Engineer: The target is the molybdenum transport ATP-binding protein ModC from Cyclobacteriaceae.

Target sequence: MIELSLKKALAGAEGKIALDISCQIQSGELVGLYGPSGAGKSSVLRMIAGLMRPDHGILAVGNETWIDTENKFFLKPEKRNIGMIFQEYSIFPNLTVYENLVFALDKGQDKSFVDELLNSIGMEKMAGQSPMKLSGGQKQRVALARAMVRKPKILLLDEPLSALDMEMRRNLQEYIVKFHREYGLTTLLVSHDASEISRMAQRVLVLENGQFSFDGKPESFFKTS

Starting binder: MTLEEIMELLDKVVAEGVHSGKTKKEIAKEVKKILKENKVEKEEEAFIYELLGGDPFEELLNQ

Predicted starting complex, target first:
Amino acid sequence: MIELSLKKALAGAEGKIALDISCQIQSGELVGLYGPSGAGKSSVLRMIAGLMRPDHGILAVGNETWIDTENKFFLKPEKRNIGMIFQEYSIFPNLTVYENLVFALDKGQDKSFVDELLNSIGMEKMAGQSPMKLSGGQKQRVALARAMVRKPKILLLDEPLSALDMEMRRNLQEYIVKFHREYGLTTLLVSHDASEISRMAQRVLVLENGQFSFDGKPESFFKTS
Amino acid sequence: MTLEEIMELLDKVVAEGVHSGKTKKEIAKEVKKILKENKVEKEEEAFIYELLGGDPFEELLNQ
Repeated sequence: MIELSLKKALAGAEGKIALDISCQIQSGELVGLYGPSGAGKSSVLRMIAGLMRPDHGILAVGNETWIDTENKFFLKPEKRNIGMIFQEYSIFPNLTVYENLVFALDKGQDKSFVDELLNSIGMEKMAGQSPMKLSGGQKQRVALARAMVRKPKILLLDEPLSALDMEMRRNLQEYIVKFHREYGLTTLLVSHDASEISRMAQRVLVLENGQFSFDGKPESFFKTS
Repeated sequence: MTLEEIMELLDKVVAEGVHSGKTKKEIAKEVKKILKENKVEKEEEAFIYELLGGDPFEELLNQ
């Protein structure tokens, strides 16, 4: 269970946003975070991951406090054990597929899990390949597997499909849902694409003017919008 | 250097280290030096460490 109440001033040349967000996300939910580019969606993910500090607020995950600004507490990112996929910088192009996954292992972790993940994404025969020889969809499957290497309970996806054609998007969506169910994940998917949210998510949080303006079923929001 | 240029450099450093048999600790020391020399901000540094395998302090210090 993720409980958050966070405030953050986001400054830019032309786009100041005062984030003031609150929500609860239950364990096992796949939740979409929807809104236009520049609405602060990536910043929400970064604050959950510990890659950005809020100005004020609380973040609790399960029975563990991750952020409490009033008590000056901030759990270090390395102790959060979150799987993340960024639109950019998802894999190392100069390492093989196998090397990318092994490099992400914790000290003492069994390498056999890498083989399991490669099988799960249908890429066991491509373990020795350079990412440069992969399609965009294959690269993102490797990135998904890499995010799962340390067996996180929370998966954060920052526009993971935006660079893919329609067929590749559909294929990767299936793998994300598969991993979400198989590993019992709590997943937060950032997207500006209503059809992706509608296909994948049980619930959507809509970010507008620094706040969640909607929290409910995707079909309730997108049919009235 | 831009974050993009730093990431390209880190890609090469990581790959060269892995292929030459360096430990993660040795690779992490080189990465840390590059980030310090290029005055990478704390938030960008944390992001880069997450890409390197998550638990960046343990991986960088104990490998």

Analyst: Every structure, gain, loss and tie here is computed, not measured.

Engineer: What does Asp55Asn/Asn62Lys do to the binder? Asp55 lies against the target's similarly charged Glu78, while Asn62 has no stable contact.

Analyst: It is predicted to be neutral, so the starting design stays. Asn55 still meets Glu78, and Lys62 only grazes it. Removing that repulsion apparently offers little.

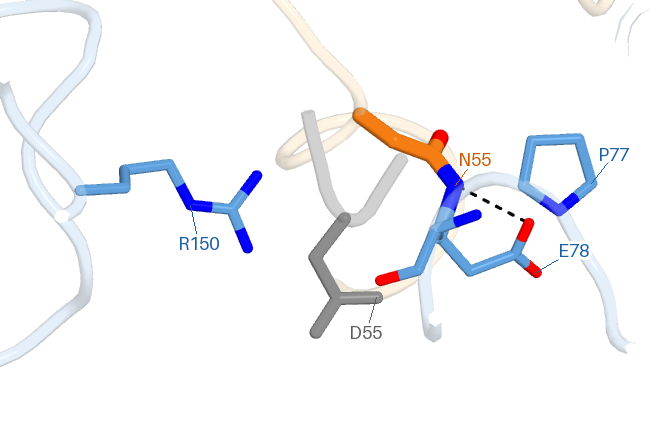
Asp55Asn near the target's Pro77, Glu78 and Arg150, with the old side chain gray, the new one orange and target residues blue. The close-ups each come from a single predicted structure, whose polar contacts are dashed; the text follows the consensus of the predictions, so the two can differ.

Engineer: And Glu4Arg, where the first helix brushes the target's Tyr89?

Analyst: No real change is predicted, and it is set aside. Arg4 is equally peripheral, which probably makes its charge unimportant.

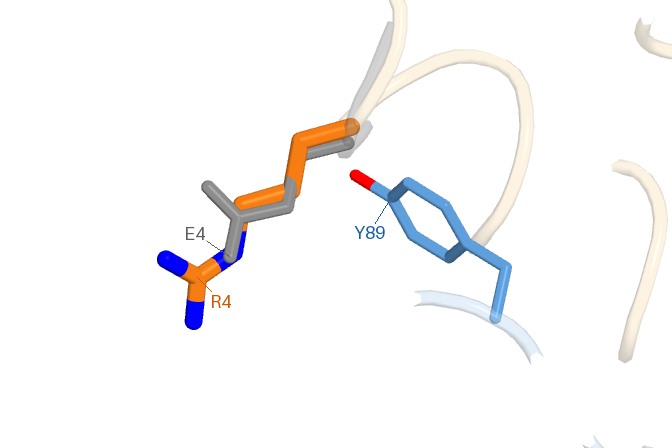
Glu4Arg beside the target's Tyr89.

Engineer: What about Glu4Lys/Leu51Phe? The binder's Leu51, in the third helix, rests against the target's Phe86 and Tyr89, and its backbone hydrogen-bonds to Arg146.

Analyst: The predicted effect is positive, making this the best design so far. Phe51 keeps those contacts and reaches the target's Ser90, Ile91 and Phe92. Lys4 stays peripheral, so the ring filling an aromatic patch is the likelier cause, though it isn't tested alone.

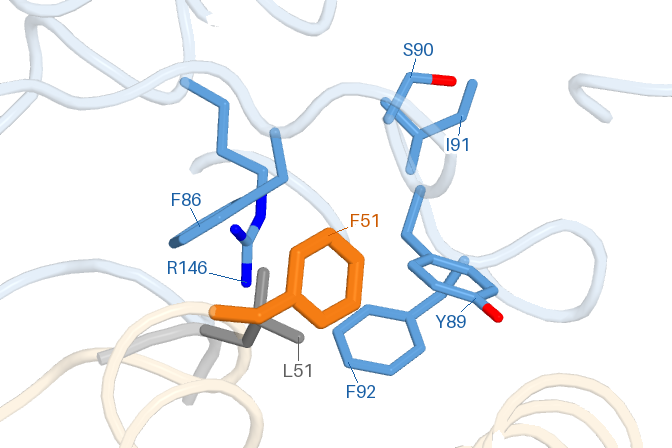
Leu51Phe among the target's Phe86, Tyr89, Ser90, Ile91, Phe92 and Arg146.

Engineer: How does Glu50Met fare? Glu50 touches the target's Leu51.

Analyst: This mutant is predicted to bind more tightly and is kept. Met50 contacts both Leu51 and Phe86 on the target, a greasy surface that plausibly prefers an uncharged neighbor.

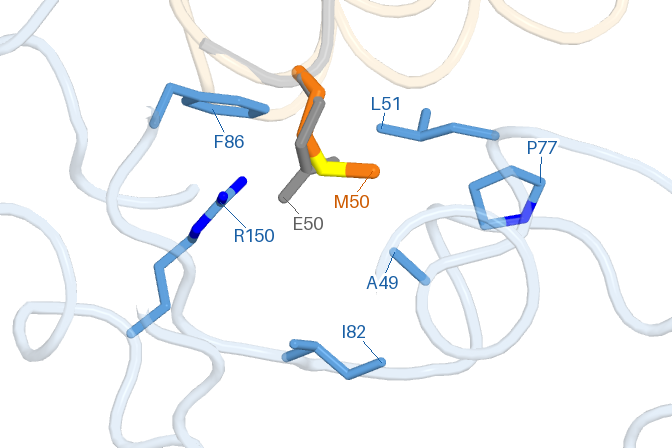
Glu50Met near the target's Ala49, Leu51 and Phe86.

Engineer: Take Leu52Met/Asn62Ser. Leu52 meets the target's Phe92 and bonds through its backbone to Arg146. Asn62 now touches the target's Lys76 and hydrogen-bonds to Glu78.

Analyst: The pair is predicted to be beneficial, and both carry forward. All those contacts survive, and Met52 adds the target's Phe103. A flexible chain spanning the two rings may help, but the replacements can't be credited separately.

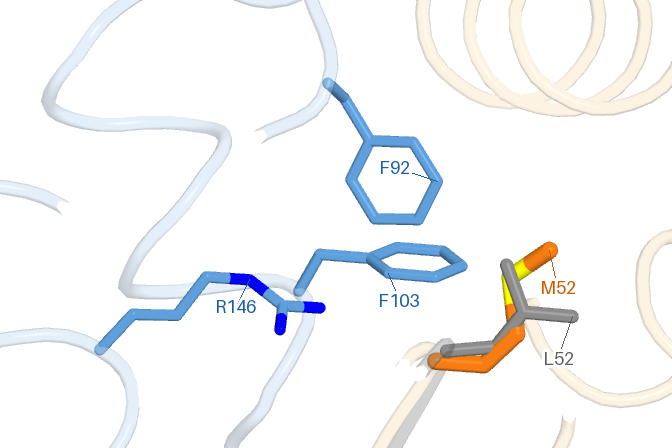
Leu52Met with the target's Phe92, Phe103 and Arg146.

Engineer: What happens with Glu58Pro? Glu58, in the fourth helix, sits against the target's Glu78 and forms a salt bridge with Arg150.

Analyst: The predicted effect is negative, so Glu58 stays. Pro58 still touches Glu78, but the salt bridge disappears, as do the target contacts of the binder's Ser62. Proline has neither the charge nor a backbone amide hydrogen, so it may also disturb the helix.

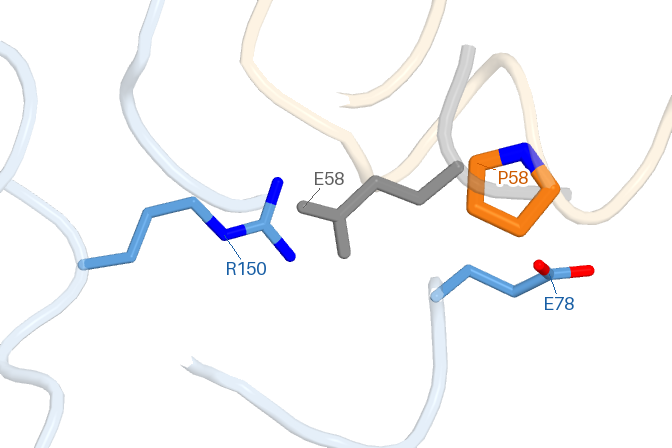
Glu58Pro beside the target's Glu78 and Arg150.

Engineer: And Glu44Phe/Phe47Ile? Glu44 skims the target's Tyr89, while Phe47 leans on Phe86 and Tyr89.

Analyst: It is predicted to bind more weakly and is dropped. The binder shifts position: Phe44 finds no lasting partner, Ile47 meets the target's Phe92, and the binder's Met50 loses its contacts. That lost packing may explain the decline.

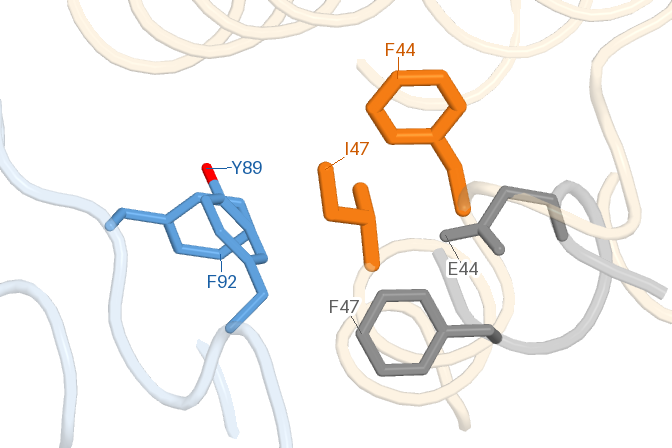
Glu44Phe/Phe47Ile near the target's Tyr89 and Phe92, with the old binder overlaid on the new pose.

Engineer: What of His19Lys/Glu43Leu? His19 hydrogen-bonds to the target's Glu99, and Glu43 lightly touches the target's Arg46, Leu51 and Met52.

Analyst: It is predicted to be strongly deleterious and is discarded. No reliable bound arrangement emerges, so contacts can't explain the loss or single out either replacement.

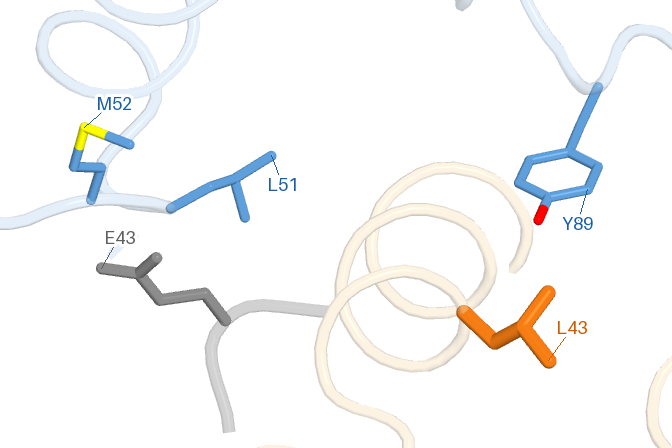
Glu43Leu near the target's Leu51, Met52 and Tyr89, with the mutant overlaid on the earlier design's pose.

Engineer: Does Pro56Glu matter? Pro56, early in the fourth helix, has no consistent target contact.

Analyst: Its predicted effect is positive, and it joins the best design so far. Glu56 only brushes the target's Lys107, but the binder's Gly54 gains a backbone-to-backbone hydrogen bond with Ala104, and Asp55 bonds to the backbone of Lys107. Removing proline may let this stretch settle against the target.

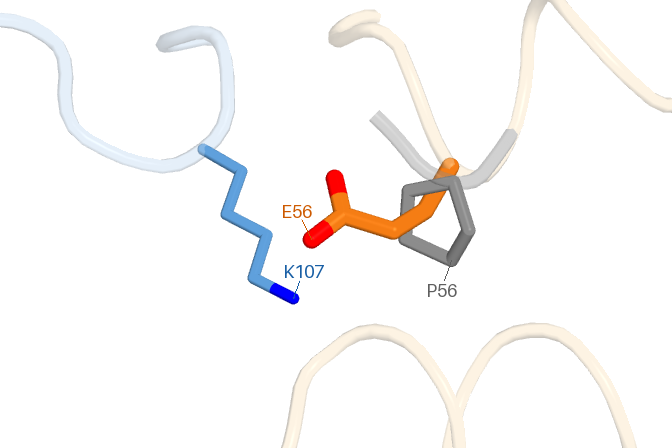
Pro56Glu beside the target's Lys107.

Engineer: How about Tyr49Leu/Phe51Val? Tyr49 makes no steady contact, while Phe51 covers the target's Phe86 and Tyr89 through Phe92.

Analyst: Weaker binding is predicted, so neither is kept. Leu49 also lacks a partner, and Val51 loses the target's Ser90, Ile91 and Phe92. Valine is probably too short, although an effect of Leu49 on the fold can't be excluded.

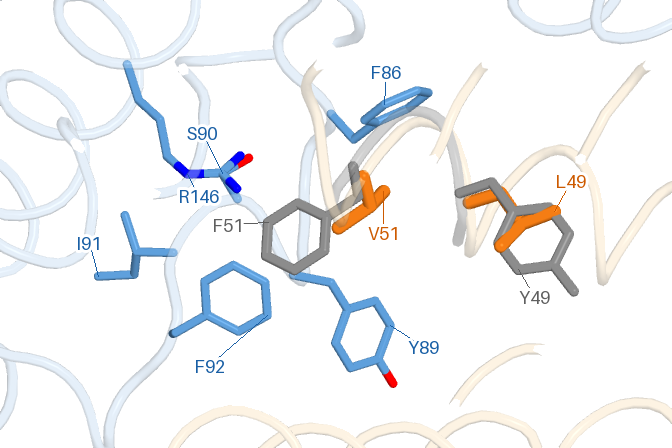
Tyr49Leu/Phe51Val with the target's Phe86, Tyr89, Ser90, Ile91 and Phe92.

Engineer: Consider Val14Leu/Gly53Val. Val14, in the first helix, contacts the target's Phe92 and Phe103. Gly53, in a loop, grazes the target's Phe103 and Ala104.

Analyst: The predicted effect is sharply negative, and the mutant is dropped. Leu14 adds the target's Leu95, and Val53 meets Ala104 and Arg150. However, the binder's Met52 loses Phe103 and its backbone bond to Arg146. Extra bulk at either position may displace it.

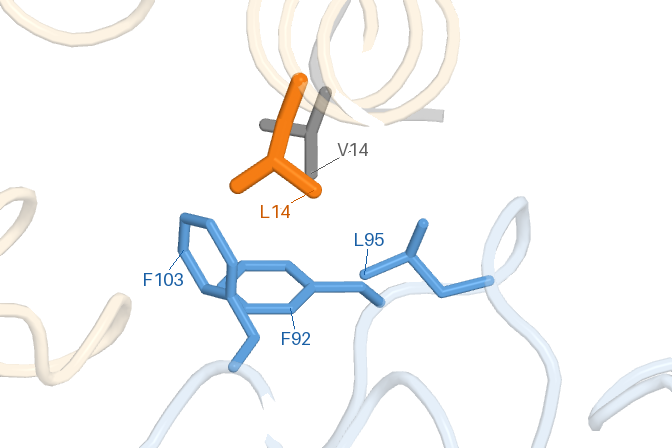
Val14Leu among the target's Phe92, Leu95 and Phe103.

Engineer: And Val14Tyr/Ser62Asn? Val14 has those same partners, and Ser62 touches the target's Lys76 and hydrogen-bonds to Glu78.

Analyst: This is predicted to bind far more weakly and isn't kept. Tyr14 reaches the target's Leu95 and Asn62 adds a hydrogen bond to Lys76, yet the binder's Met52 again loses Phe103. Both mutants enlarging position 14 share that loss, suggesting crowding, though neither isolates it.

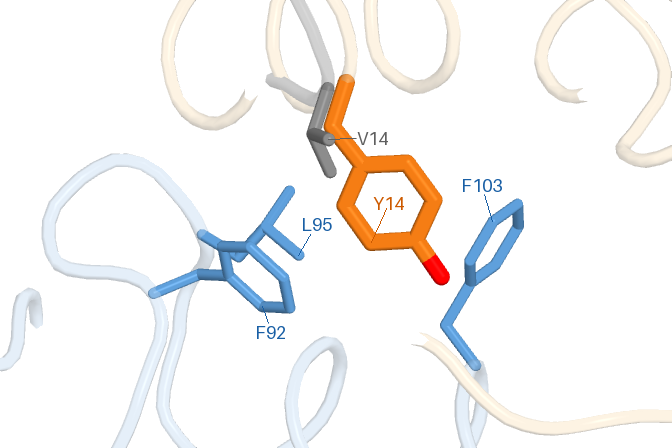
Val14Tyr among the target's Phe92, Leu95 and Phe103.

Engineer: What does Met50Thr do? Met50 lies against the target's Leu51 and Phe86.

Analyst: It is predicted to be neutral, so methionine remains. Thr50 holds both contacts, suggesting that the earlier gain owed more to removing glutamate than to methionine's length.

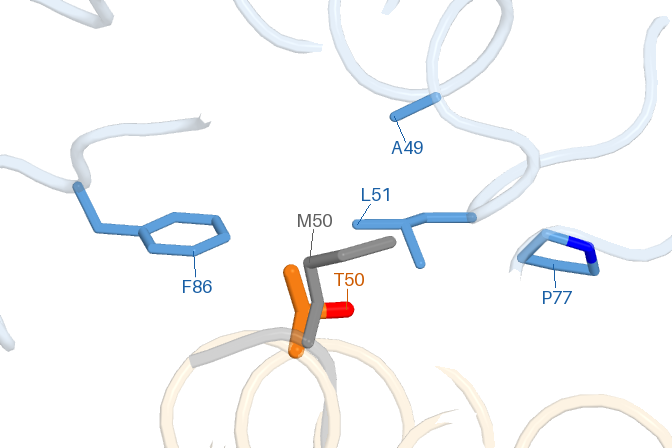
Met50Thr near the target's Ala49, Leu51 and Phe86.

Engineer: What about Phe47Glu/Glu58Asp? Phe47 now touches the target's Arg46, Leu51 and Phe86, while Glu58 lies by Glu78 and pairs with Arg150.

Analyst: Tighter binding is predicted, and this becomes the best design so far. Glu47 forms a salt bridge with the target's Arg46 while still touching Phe86. Asp58 keeps the Arg150 bridge, despite lying near the target's negatively charged Asp106. The added charge pair is a plausible cause, but the replacements come together.

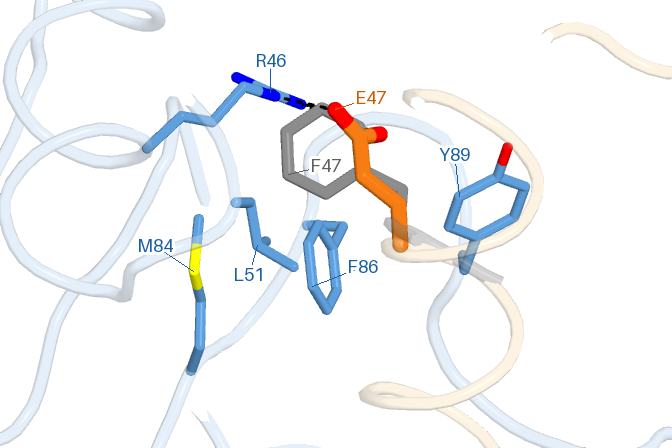
Phe47Glu near the target's Arg46, Leu51, Phe86 and Tyr89.

Engineer: And Ile48Val/Phe51His? Ile48 touches the target's Tyr89, and Phe51 still spans the aromatic patch.

Analyst: The predicted effect is negligible, so both are passed over. Val48 retains Tyr89. His51 loses the target's Ile91 and Phe92 but hydrogen-bonds to the backbone of Ser90, which may compensate in a way valine couldn't.

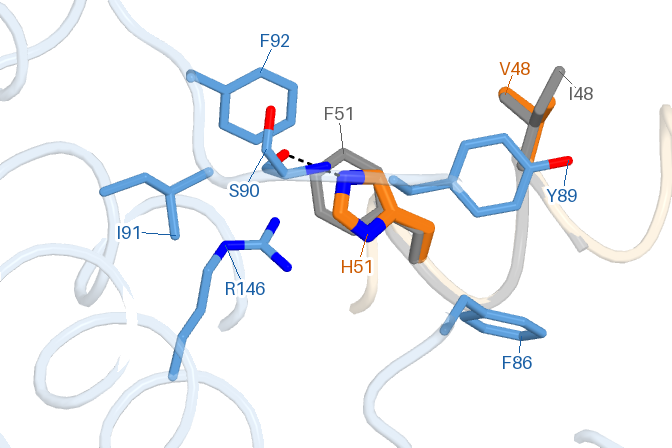
Ile48Val/Phe51His with the target's Phe86, Tyr89, Ser90, Ile91 and Phe92.

Engineer: Which design is best overall?

Analyst: The one carrying Glu4Lys/Phe47Glu/Glu50Met/Leu51Phe/Leu52Met/Pro56Glu/Glu58Asp/Asn62Ser. It is predicted to bind much more tightly than the start, with a confidently modelled interface.

Final binder: MTLKEIMELLDKVVAEGVHSGKTKKEIAKEVKKILKENKVEKEEEAEIYMFMGGDEFDELLSQ

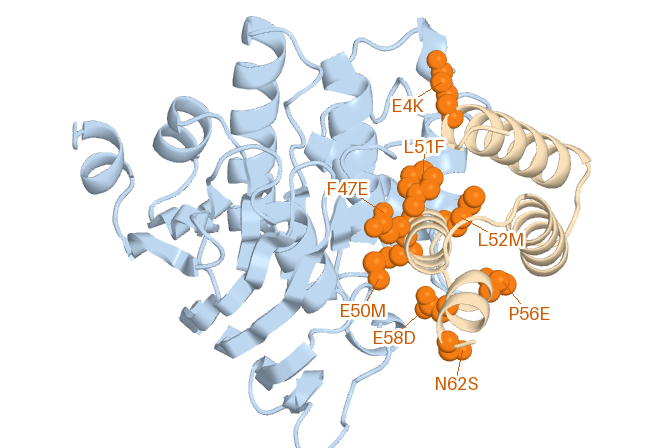
The whole final complex, with the target pale blue, the binder pale orange and side chains that differ from the start as orange spheres.

Engineer: So what does this target want from a binder?

Analyst: The predictions favor nonpolar coverage of the target's Phe86, Tyr89, Phe92 and Phe103. On the binder, that means a ring at 51, either phenylalanine or histidine, an uncharged residue at 50, methionine at 52 and compact valine at 14. Around that core, they favor acidic residues at 47 and 58, facing the target's Arg46 and Arg150, and backbone hydrogen bonds from binder positions 51 and 52 to Arg146, and from 54 and 55 to the target's Ala104–Lys107 stretch.

They argue against proline at 56 or 58. More tentatively, because the evidence comes from paired replacements, they disfavor a small aliphatic residue at 51, added bulk at 14 or 53, and the combinations Glu44Phe/Phe47Ile and His19Lys/Glu43Leu.